# Shaping a minibinder for a MerR family regulator

The target is a MerR family transcriptional regulator from Alphaproteobacteria: MGDECAIGEVARRTGLKVPTIRYYEQIGLLPPLPRSEGNRRCYRDSDIRRLVFVRHARELGFEVDAIRTLLELQDQPEDSCREIDALVGEHIEAVDSKIQRLVALRGELQHILACCKGGRVAECRVIESMCNCEAQPKLKRFVRDTAQRH

The starting binder has 94 residues: SPGSLKERFRRLRNRILNGLRSGRMTIRDAIRAIRSFLNSVAADPNVTEEEVEDFVDGLVDLVDEIIENFKVSRDELRQLHKLIGAAVEILDSF

This is the structural model for those sequences.
Amino acid sequence: MGDECAIGEVARRTGLKVPTIRYYEQIGLLPPLPRSEGNRRCYRDSDIRRLVFVRHARELGFEVDAIRTLLELQDQPEDSCREIDALVGEHIEAVDSKIQRLVALRGELQHILACCKGGRVAECRVIESMCNCEAQPKLKRFVRDTAQRH
Amino acid sequence: SPGSLKERFRRLRNRILNGLRSGRMTIRDAIRAIRSFLNSVAADPNVTEEEVEDFVDGLVDLVDEIIENFKVSRDELRQLHKLIGAAVEILDSF
């Protein structure tokens, strides 16, 4: 069932852009690839599955170094899952932190909206206040803390 | 720097390779120049996805050429790979 294909077909099957695949190969997320008679890279089904894994992990917000560690751990199926669990747990905590910051941002926007009910934009102090955030330390500090916690 | 993204990158690539070949530029200088260019691409609201895709592909080629033709330390290699990663992040933002 193994199937060899060129990088253009790999891009189509994985949903990755060609330069992204080349990047992942260059940084060693794929094992060494055999070359065809044209000195072209030959991608196997296992390579495509690995690239799909990498894409999905990136979509979940994992950084490349974490993905490398996950791939290395999966290549050792006899090893304990404890290190994988720790990596995922750390990532969940990072995601939870982002959620809390977004919840706070939503609350700030809802409060701002409530202060400017139905008025004209020219008469709405919300937009004027946002434009002059540097002159209002309390508002500036709140906006800065929420936006800069990343 | 005037011109399309493609023209701007071509000038950067030529400057880096000529500088490295002549010895006027170090690998660290090349890394600094590429990082500055990436910042300008990230800040440019007018670049298209297709232009950025071509740029990232060209950046991968440039880094491959540097690694193949010049002595690159382990730390310099890591930095070059991080620059490609940053370019891929710009592409993924579309």
């Amino acid at each position: 069932m193994g199937d060899e294909c060129a990088i253009g077909e790999v891009a189509r099957r994985t949903g990755l852009k060609v330069p992204t695949i080349r990047y992942y190969e260059q940084i060693g997320l794929l094992p060494p690839l055999p070359r065809s008679e044209g000195n072209r890279r030959c991608y196997r089904d296992s390579d495509i599955r690995r690239l799909v894994f990498v894409r999905h992990a990136r979509e979940l917000g994992f950084e490349v170094d974490a993905i490398r560690t996950l791939l290395e751990l999966q290549d050792q199926p006899e090893d304990s899952c404890r290190e994988i669990d720790a990596l995922v747990g750390e990532h969940i905590e990072a995601v939870d932190s982002k959620i809390q910051r977004l919840v706070a941002l939503r609350g700030e926007l809802q409060h701002i909206l409530a202060c400017c009910k139905g008025g004209r934009v020219a008469e709405c102090r919300v937009i004027e206040s946002m434009c002059n955030c540097e002159a209002q330390p309390k508002l500036k500090r709140f906006v800065r803390d929420t936006a800069q916690r990343h | 720097s005037p011109g399309s993204l493609k023209e701007r990158f071509r000038r950067l690539r030529n400057r880096i390779l000529n500088g490295l070949r002549s010895g006027r530029m170090t690998i660290r200088d090349a890394i600094r120049a590429i990082r500055s260019f990436l910042n300008s691409v990230a800040a440019d609201p007018n670049v298209t996805e297709e232009e950025v895709e071509d740029f990232v592909d060209g950046l991968v080629d440039l880094v491959d050429e540097i690694i193949e033709n010049f002595k690159v330390s382990r730390d310099e290699l890591r930095q070059l790979h991080k620059l490609i990663g940053a370019a891929v992040e710009i592409l993924d933002s579309f």

The site is a mostly helical stretch of the target, where Pro19, Tyr23 and Ile27 offer nonpolar surface, Lys17 and Arg22 carry positive charge, and Thr20 and Gln26 can form hydrogen bonds. The binder meets it with helix 3 (interface positions 49 to 64) and helix 4 (81 to 91). All structures and binding outcomes here are computed, not measured.

## Mutant 1: V60I, R74E, I84L, L91Q

The model predicts improved binding for these substitutions. Binder Ile60 reaches target Pro19 and Tyr23 as well as Arg22, and Leu84 adds target Gln26 to its contact with Tyr23. Gln91 still lies against target Lys17 but adds a backbone hydrogen bond there and a hydrogen bond to target Thr20. Position 74 makes no lasting contact. Fuller packing and new polar bonds probably outweigh the packing lost at binder Glu53 and Val88, though no substitution is isolated. This becomes the running best.

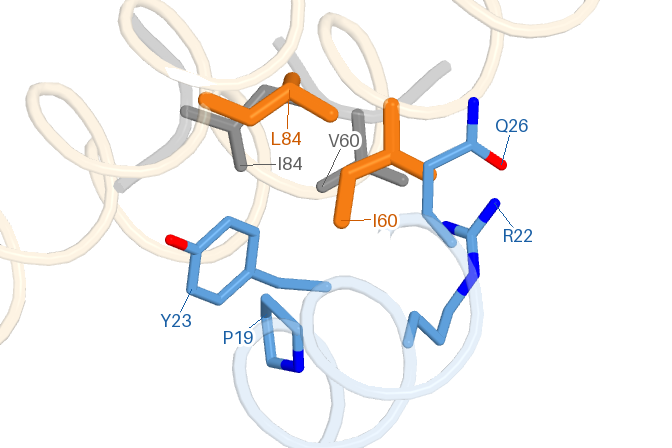
V60I and I84L beside target Pro19, Arg22, Tyr23 and Gln26, with old side chains gray, new ones orange and target residues blue. Throughout, dashed lines are the polar contacts of just the one model drawn; some don't hold up in repeat predictions, and the text doesn't count them.

## Mutant 2: I60D, H81E

The predicted binding outlook is strongly negative. Binder Ile60 and His81 normally rest on target Pro19, Arg22, Tyr23 and Ile27, but this mutant cannot be placed reliably. Burying carboxylates against that largely nonpolar surface is probably costly.

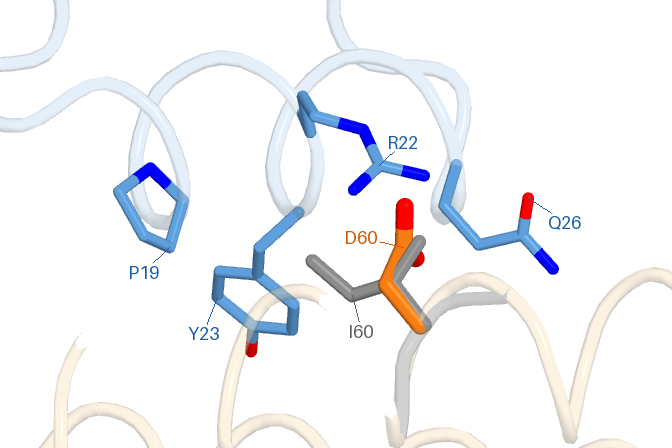
I60D overlaid on the earlier pose, near target Pro19, Arg22, Tyr23 and Gln26.

## Mutant 3: E53Y, Q91E

In this binder, the pair reduces predicted binding. Tyr53 trades a salt bridge with target Lys17 for packing against target Pro19, and Glu91 loses the hydrogen bond to target Thr20. Added packing apparently fails to repay the polar losses.

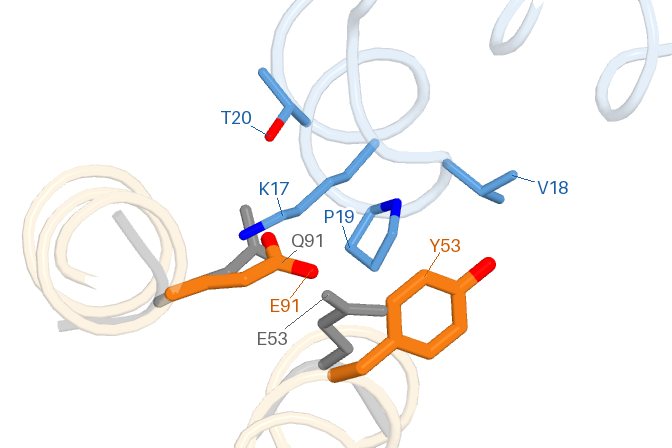
Q91E and E53Y near target Lys17, Pro19 and Thr20.

## Mutant 4: I60Y, G85W, E89D, Q91S

The model predicts severely impaired binding, with no dependable pose. In the running best, binder Ile60 sits against target Tyr23 and Gly85 grazes it, so two aromatic replacements may crowd the site. Shortening Glu89 and Gln91 could also cost their polar contacts.

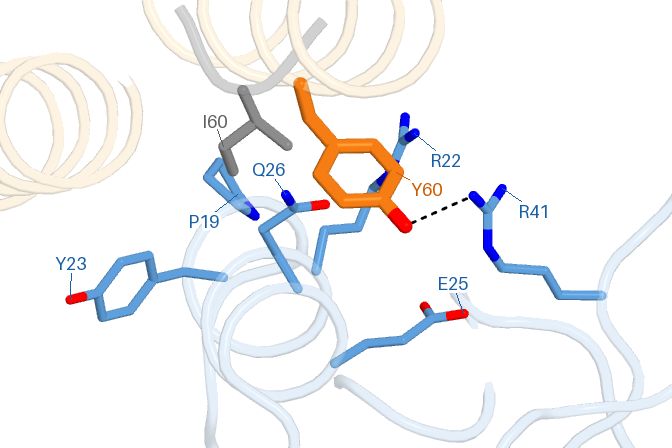
I60Y among target Pro19, Arg22, Tyr23 and Gln26.

## Mutant 5: E89K, Q91E

The computed outlook is much poorer binding. Reversing the charge at binder position 89 moves its salt bridge from target Arg58 to target Glu63. Glu91 keeps its hydrogen bonds this time, so the contacts do not explain so large a drop.

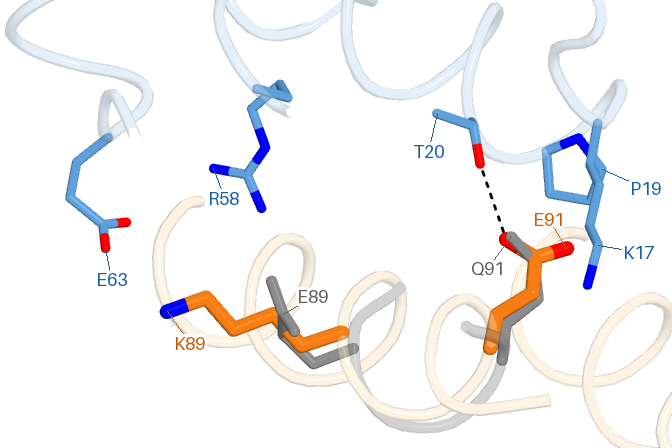
Q91E and E89K with target Lys17, Thr20, Arg58 and Glu63.

## Mutant 6: D57Q, D64T

These substitutions leave predicted binding about the same. Binder Gln57 replaces a salt bridge to target Arg22 with a hydrogen bond, Thr64 preserves the bond to target Gln26, and Glu89 loses its bridge to target Arg58. Neither aspartate's charge appears essential. The running best remains mutant 1.

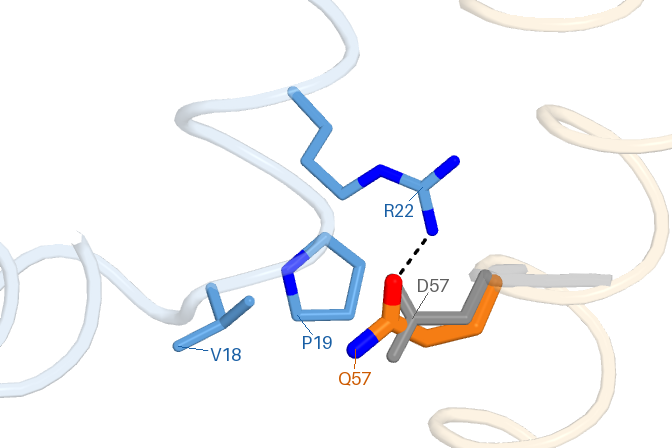
D57Q beside target Val18, Pro19 and Arg22.

## Mutant 7: H81I, V88Q

Modelled binding is greatly impaired, and no trustworthy pose emerges. Binder Val88 normally touches the ring of target Tyr23, where a polar amide may fit poorly. Replacing His81, which leans on target Ile27, could matter too.

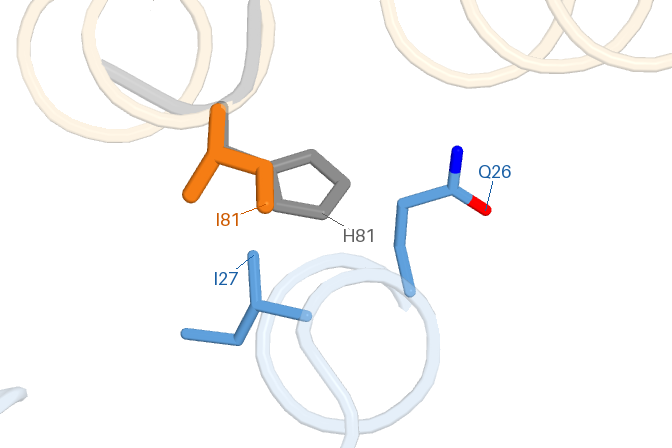
H81I overlaid on the earlier pose, near target Gln26 and Ile27.

## Mutant 8: E53D, D61W, L84T, Q91M

The predicted outlook is negative. Binder Asp53 retains the salt bridge to target Lys17, but Trp61 gives up the bridge to target Arg22, and Met91 loses the hydrogen bonds to target Lys17 and Thr20. New hydrogen bonds from Thr84 and Ile60 to target Gln26 seem insufficient compensation.

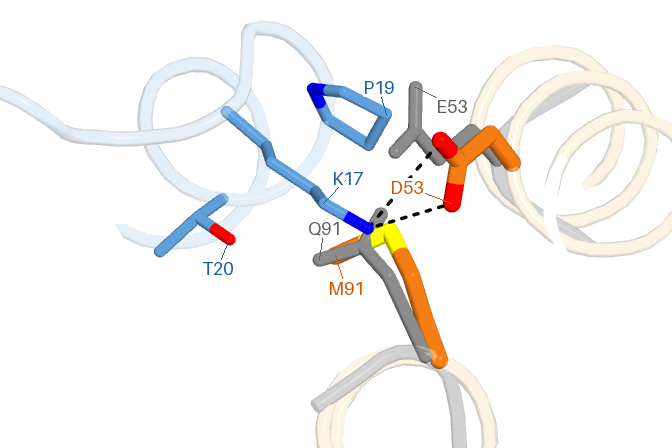
Q91M and E53D near target Lys17, Pro19 and Thr20.

## Mutant 9: E53T, V88H

This pair sharply reduces predicted binding. Binder Thr53 touches target Pro19 instead of pairing with target Lys17, while His88 contacts target Thr20 as well as Tyr23. The lost salt bridge, the bulkier and more polar histidine, or both may be responsible.

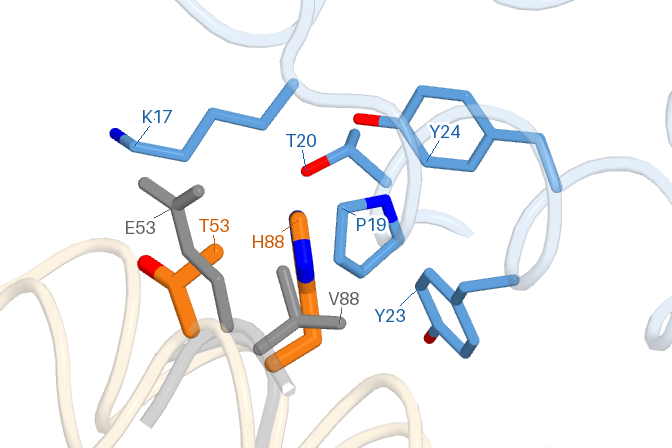
V88H and E53T with target Lys17, Pro19, Thr20 and Tyr23.

## Mutant 10: D57L, D64S

The model predicts improved binding. Binder Leu57 gives up aspartate's polar bonds to target Arg22 and nestles against that residue and target Pro19. Leucine plausibly suits the proline ring and arginine's aliphatic stem, while binder Asp61 still supplies a countercharge. Ser64 only brushes target Gln26, losing a hydrogen bond, as Ile60 shifts its packing from target Pro19 to Gln26. Binder Glu89 again loses its salt bridge. Both substitutions carry forward in the new running best.

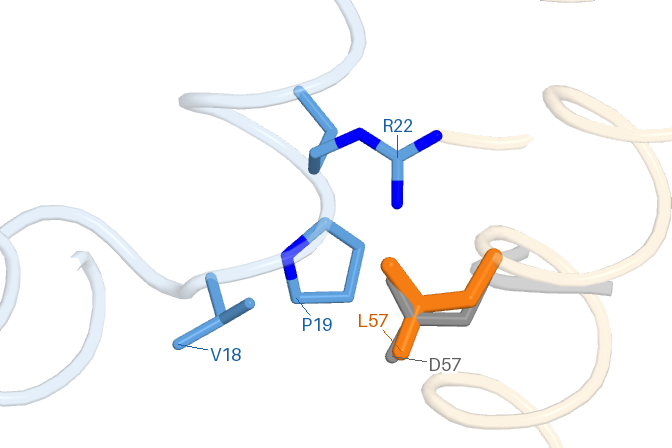
D57L beside target Val18, Pro19 and Arg22.

## Mutant 11: G85P, E89F

The computed outlook is strongly negative. Binder Pro85 makes fuller contact with target Tyr23 than glycine does, and position 89 has no stable partner before or after. Proline lacks a backbone NH and may destabilize helix 4.

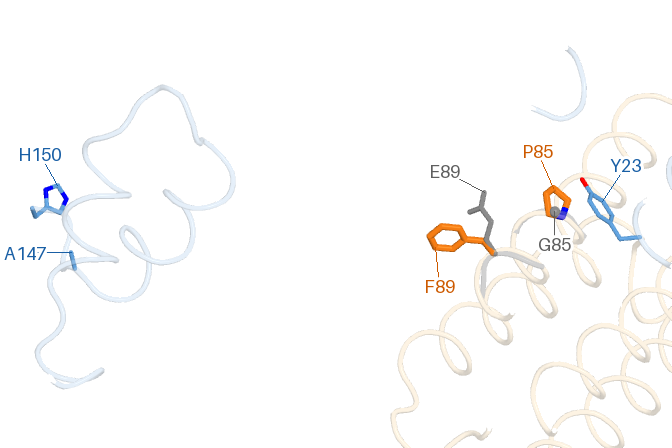
E89F and G85P with target Tyr23, Ala147 and His150.

## Mutant 12: L38V, S40A, I60V, Q91L

Together these greatly reduce predicted binding. Binder Val60 no longer reaches target Tyr23, Leu91 loses the hydrogen bonds to target Lys17 and Thr20, and Glu53 loses its salt bridge. The two reversions are the likeliest cause, although positions 38 and 40, in helix 2 without lasting target contacts, could affect the fold.

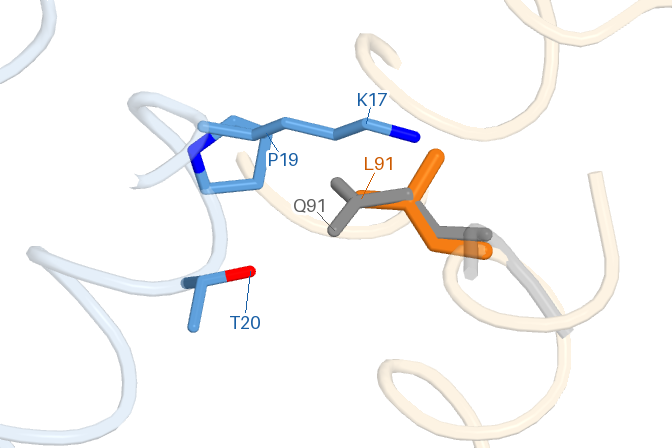
Q91L near target Lys17, Pro19 and Thr20.

## Mutant 13: G85T, E89D

Modelled binding is severely impaired. Binder Thr85 gains packing and a hydrogen bond with target Tyr23, and Asp89 bridges to target Arg58, but Gln91 loses its backbone hydrogen bond to target Lys17. A side chain at 85 may change how helix 4 seats, though the contacts alone do not explain the drop.

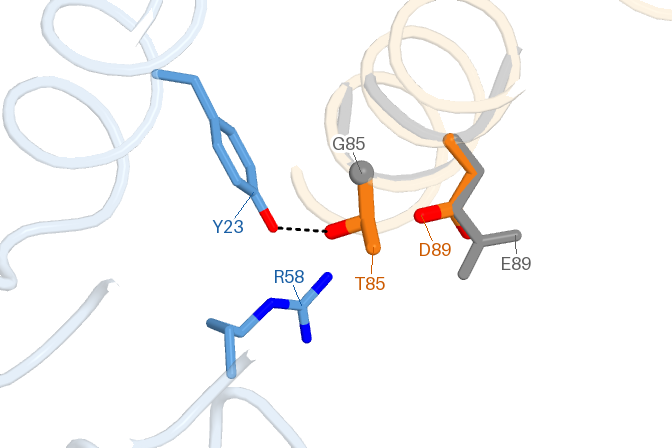
G85T and E89D near target Tyr23 and Arg58, with the old binder overlaid on the new pose.

## Mutant 14: S64Q, G85L, V88F, E89Q

The predicted outlook is far weaker binding, with no reliable placement. Binder Gly85 and Val88 both face target Tyr23, so enlarging them together may leave its ring too little room. The effects of the two glutamines cannot be separated out.

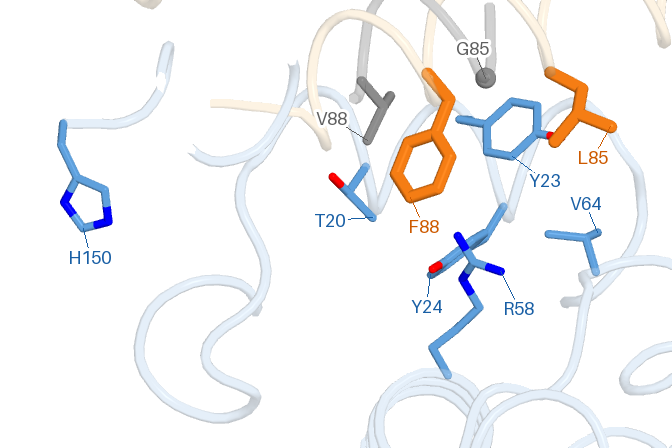
V88F and G85L with target Thr20, Tyr23 and Tyr24.

## Mutant 15: S64I, Q91L

In this binder, the pair steeply reduces predicted binding. Ile64 presses against target Gln26, Ile60 loses that contact, and the pose shifts. Leu91 keeps the backbone hydrogen bond to target Lys17 but loses the bond to target Thr20, and Glu53's salt bridge breaks. The last two losses also appear in mutant 12, casting suspicion on Q91L.

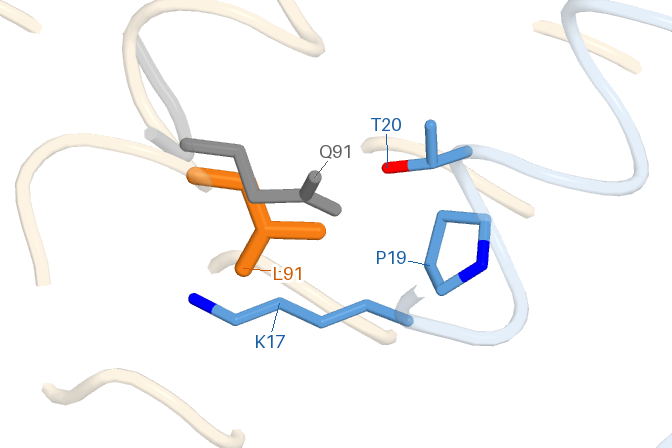
Q91L beside target Lys17, Pro19 and Thr20.

## Mutant 16: L57R, E89R

The model predicts greatly impaired binding and finds no convincing pose. Binder Arg57 would replace leucine's packing with a positive charge beside target Arg22, and Arg89 could approach target Arg58. Repulsion is a plausible explanation.

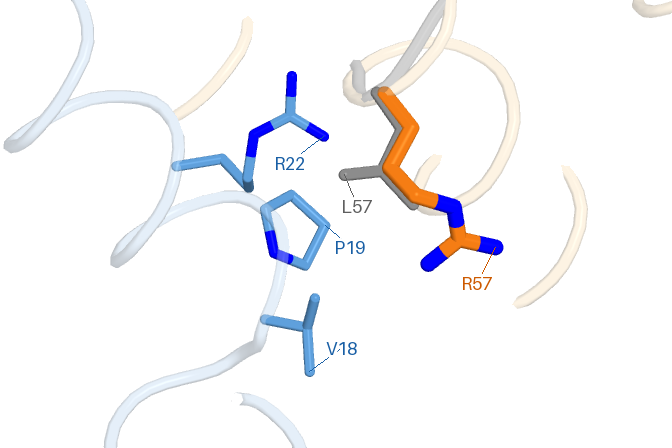
L57R overlaid on the earlier pose, near target Val18, Pro19 and Arg22.

## What this target wants

The best design is mutant 10, predicted to bind far better than the start. It carries D57L, V60I, D64S, R74E, I84L and L91Q: SPGSLKERFRRLRNRILNGLRSGRMTIRDAIRAIRSFLNSVAADPNVTEEEVEDFVLGLIDLVSEIIENFKVSEDELRQLHKLLGAAVEIQDSF

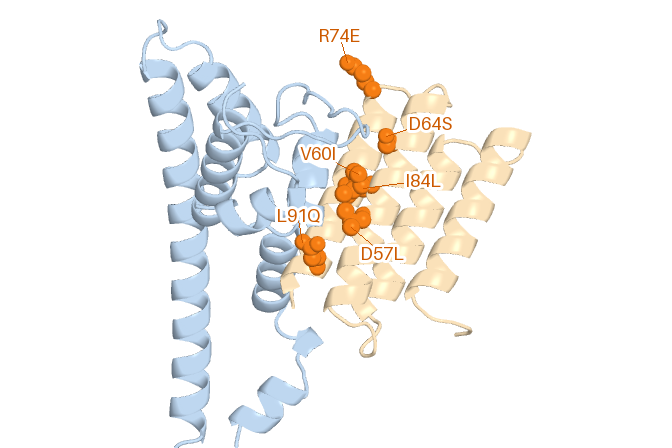
The final complex, with the target pale blue, the binder pale orange and side chains that differ from the start as orange spheres.

The predictions favor a mostly aliphatic centre: binder Val56, Leu57, Ile60, Leu84 and Val88 cover target Pro19, Arg22, Tyr23 and Gln26, with binder His81 against target Ile27. Around it they favor polar partners: Glu49 and Glu53 for target Lys17, Asp61 for target Arg22, and a neutral Gln91 hydrogen bonding to target Lys17 and Thr20. Acids at binder positions 57 and 64, and the bridge to target Arg58, appear dispensable.

Because every mutant combines substitutions, the warnings are inferences. The predictions disfavor binder changes that put positive charge at 57 or 89, an acid or aromatic ring at 60, anything larger than glycine at 85, or bulky or polar residues at 88. They also argue against replacing Gln91 or removing the acids at 53 and 61.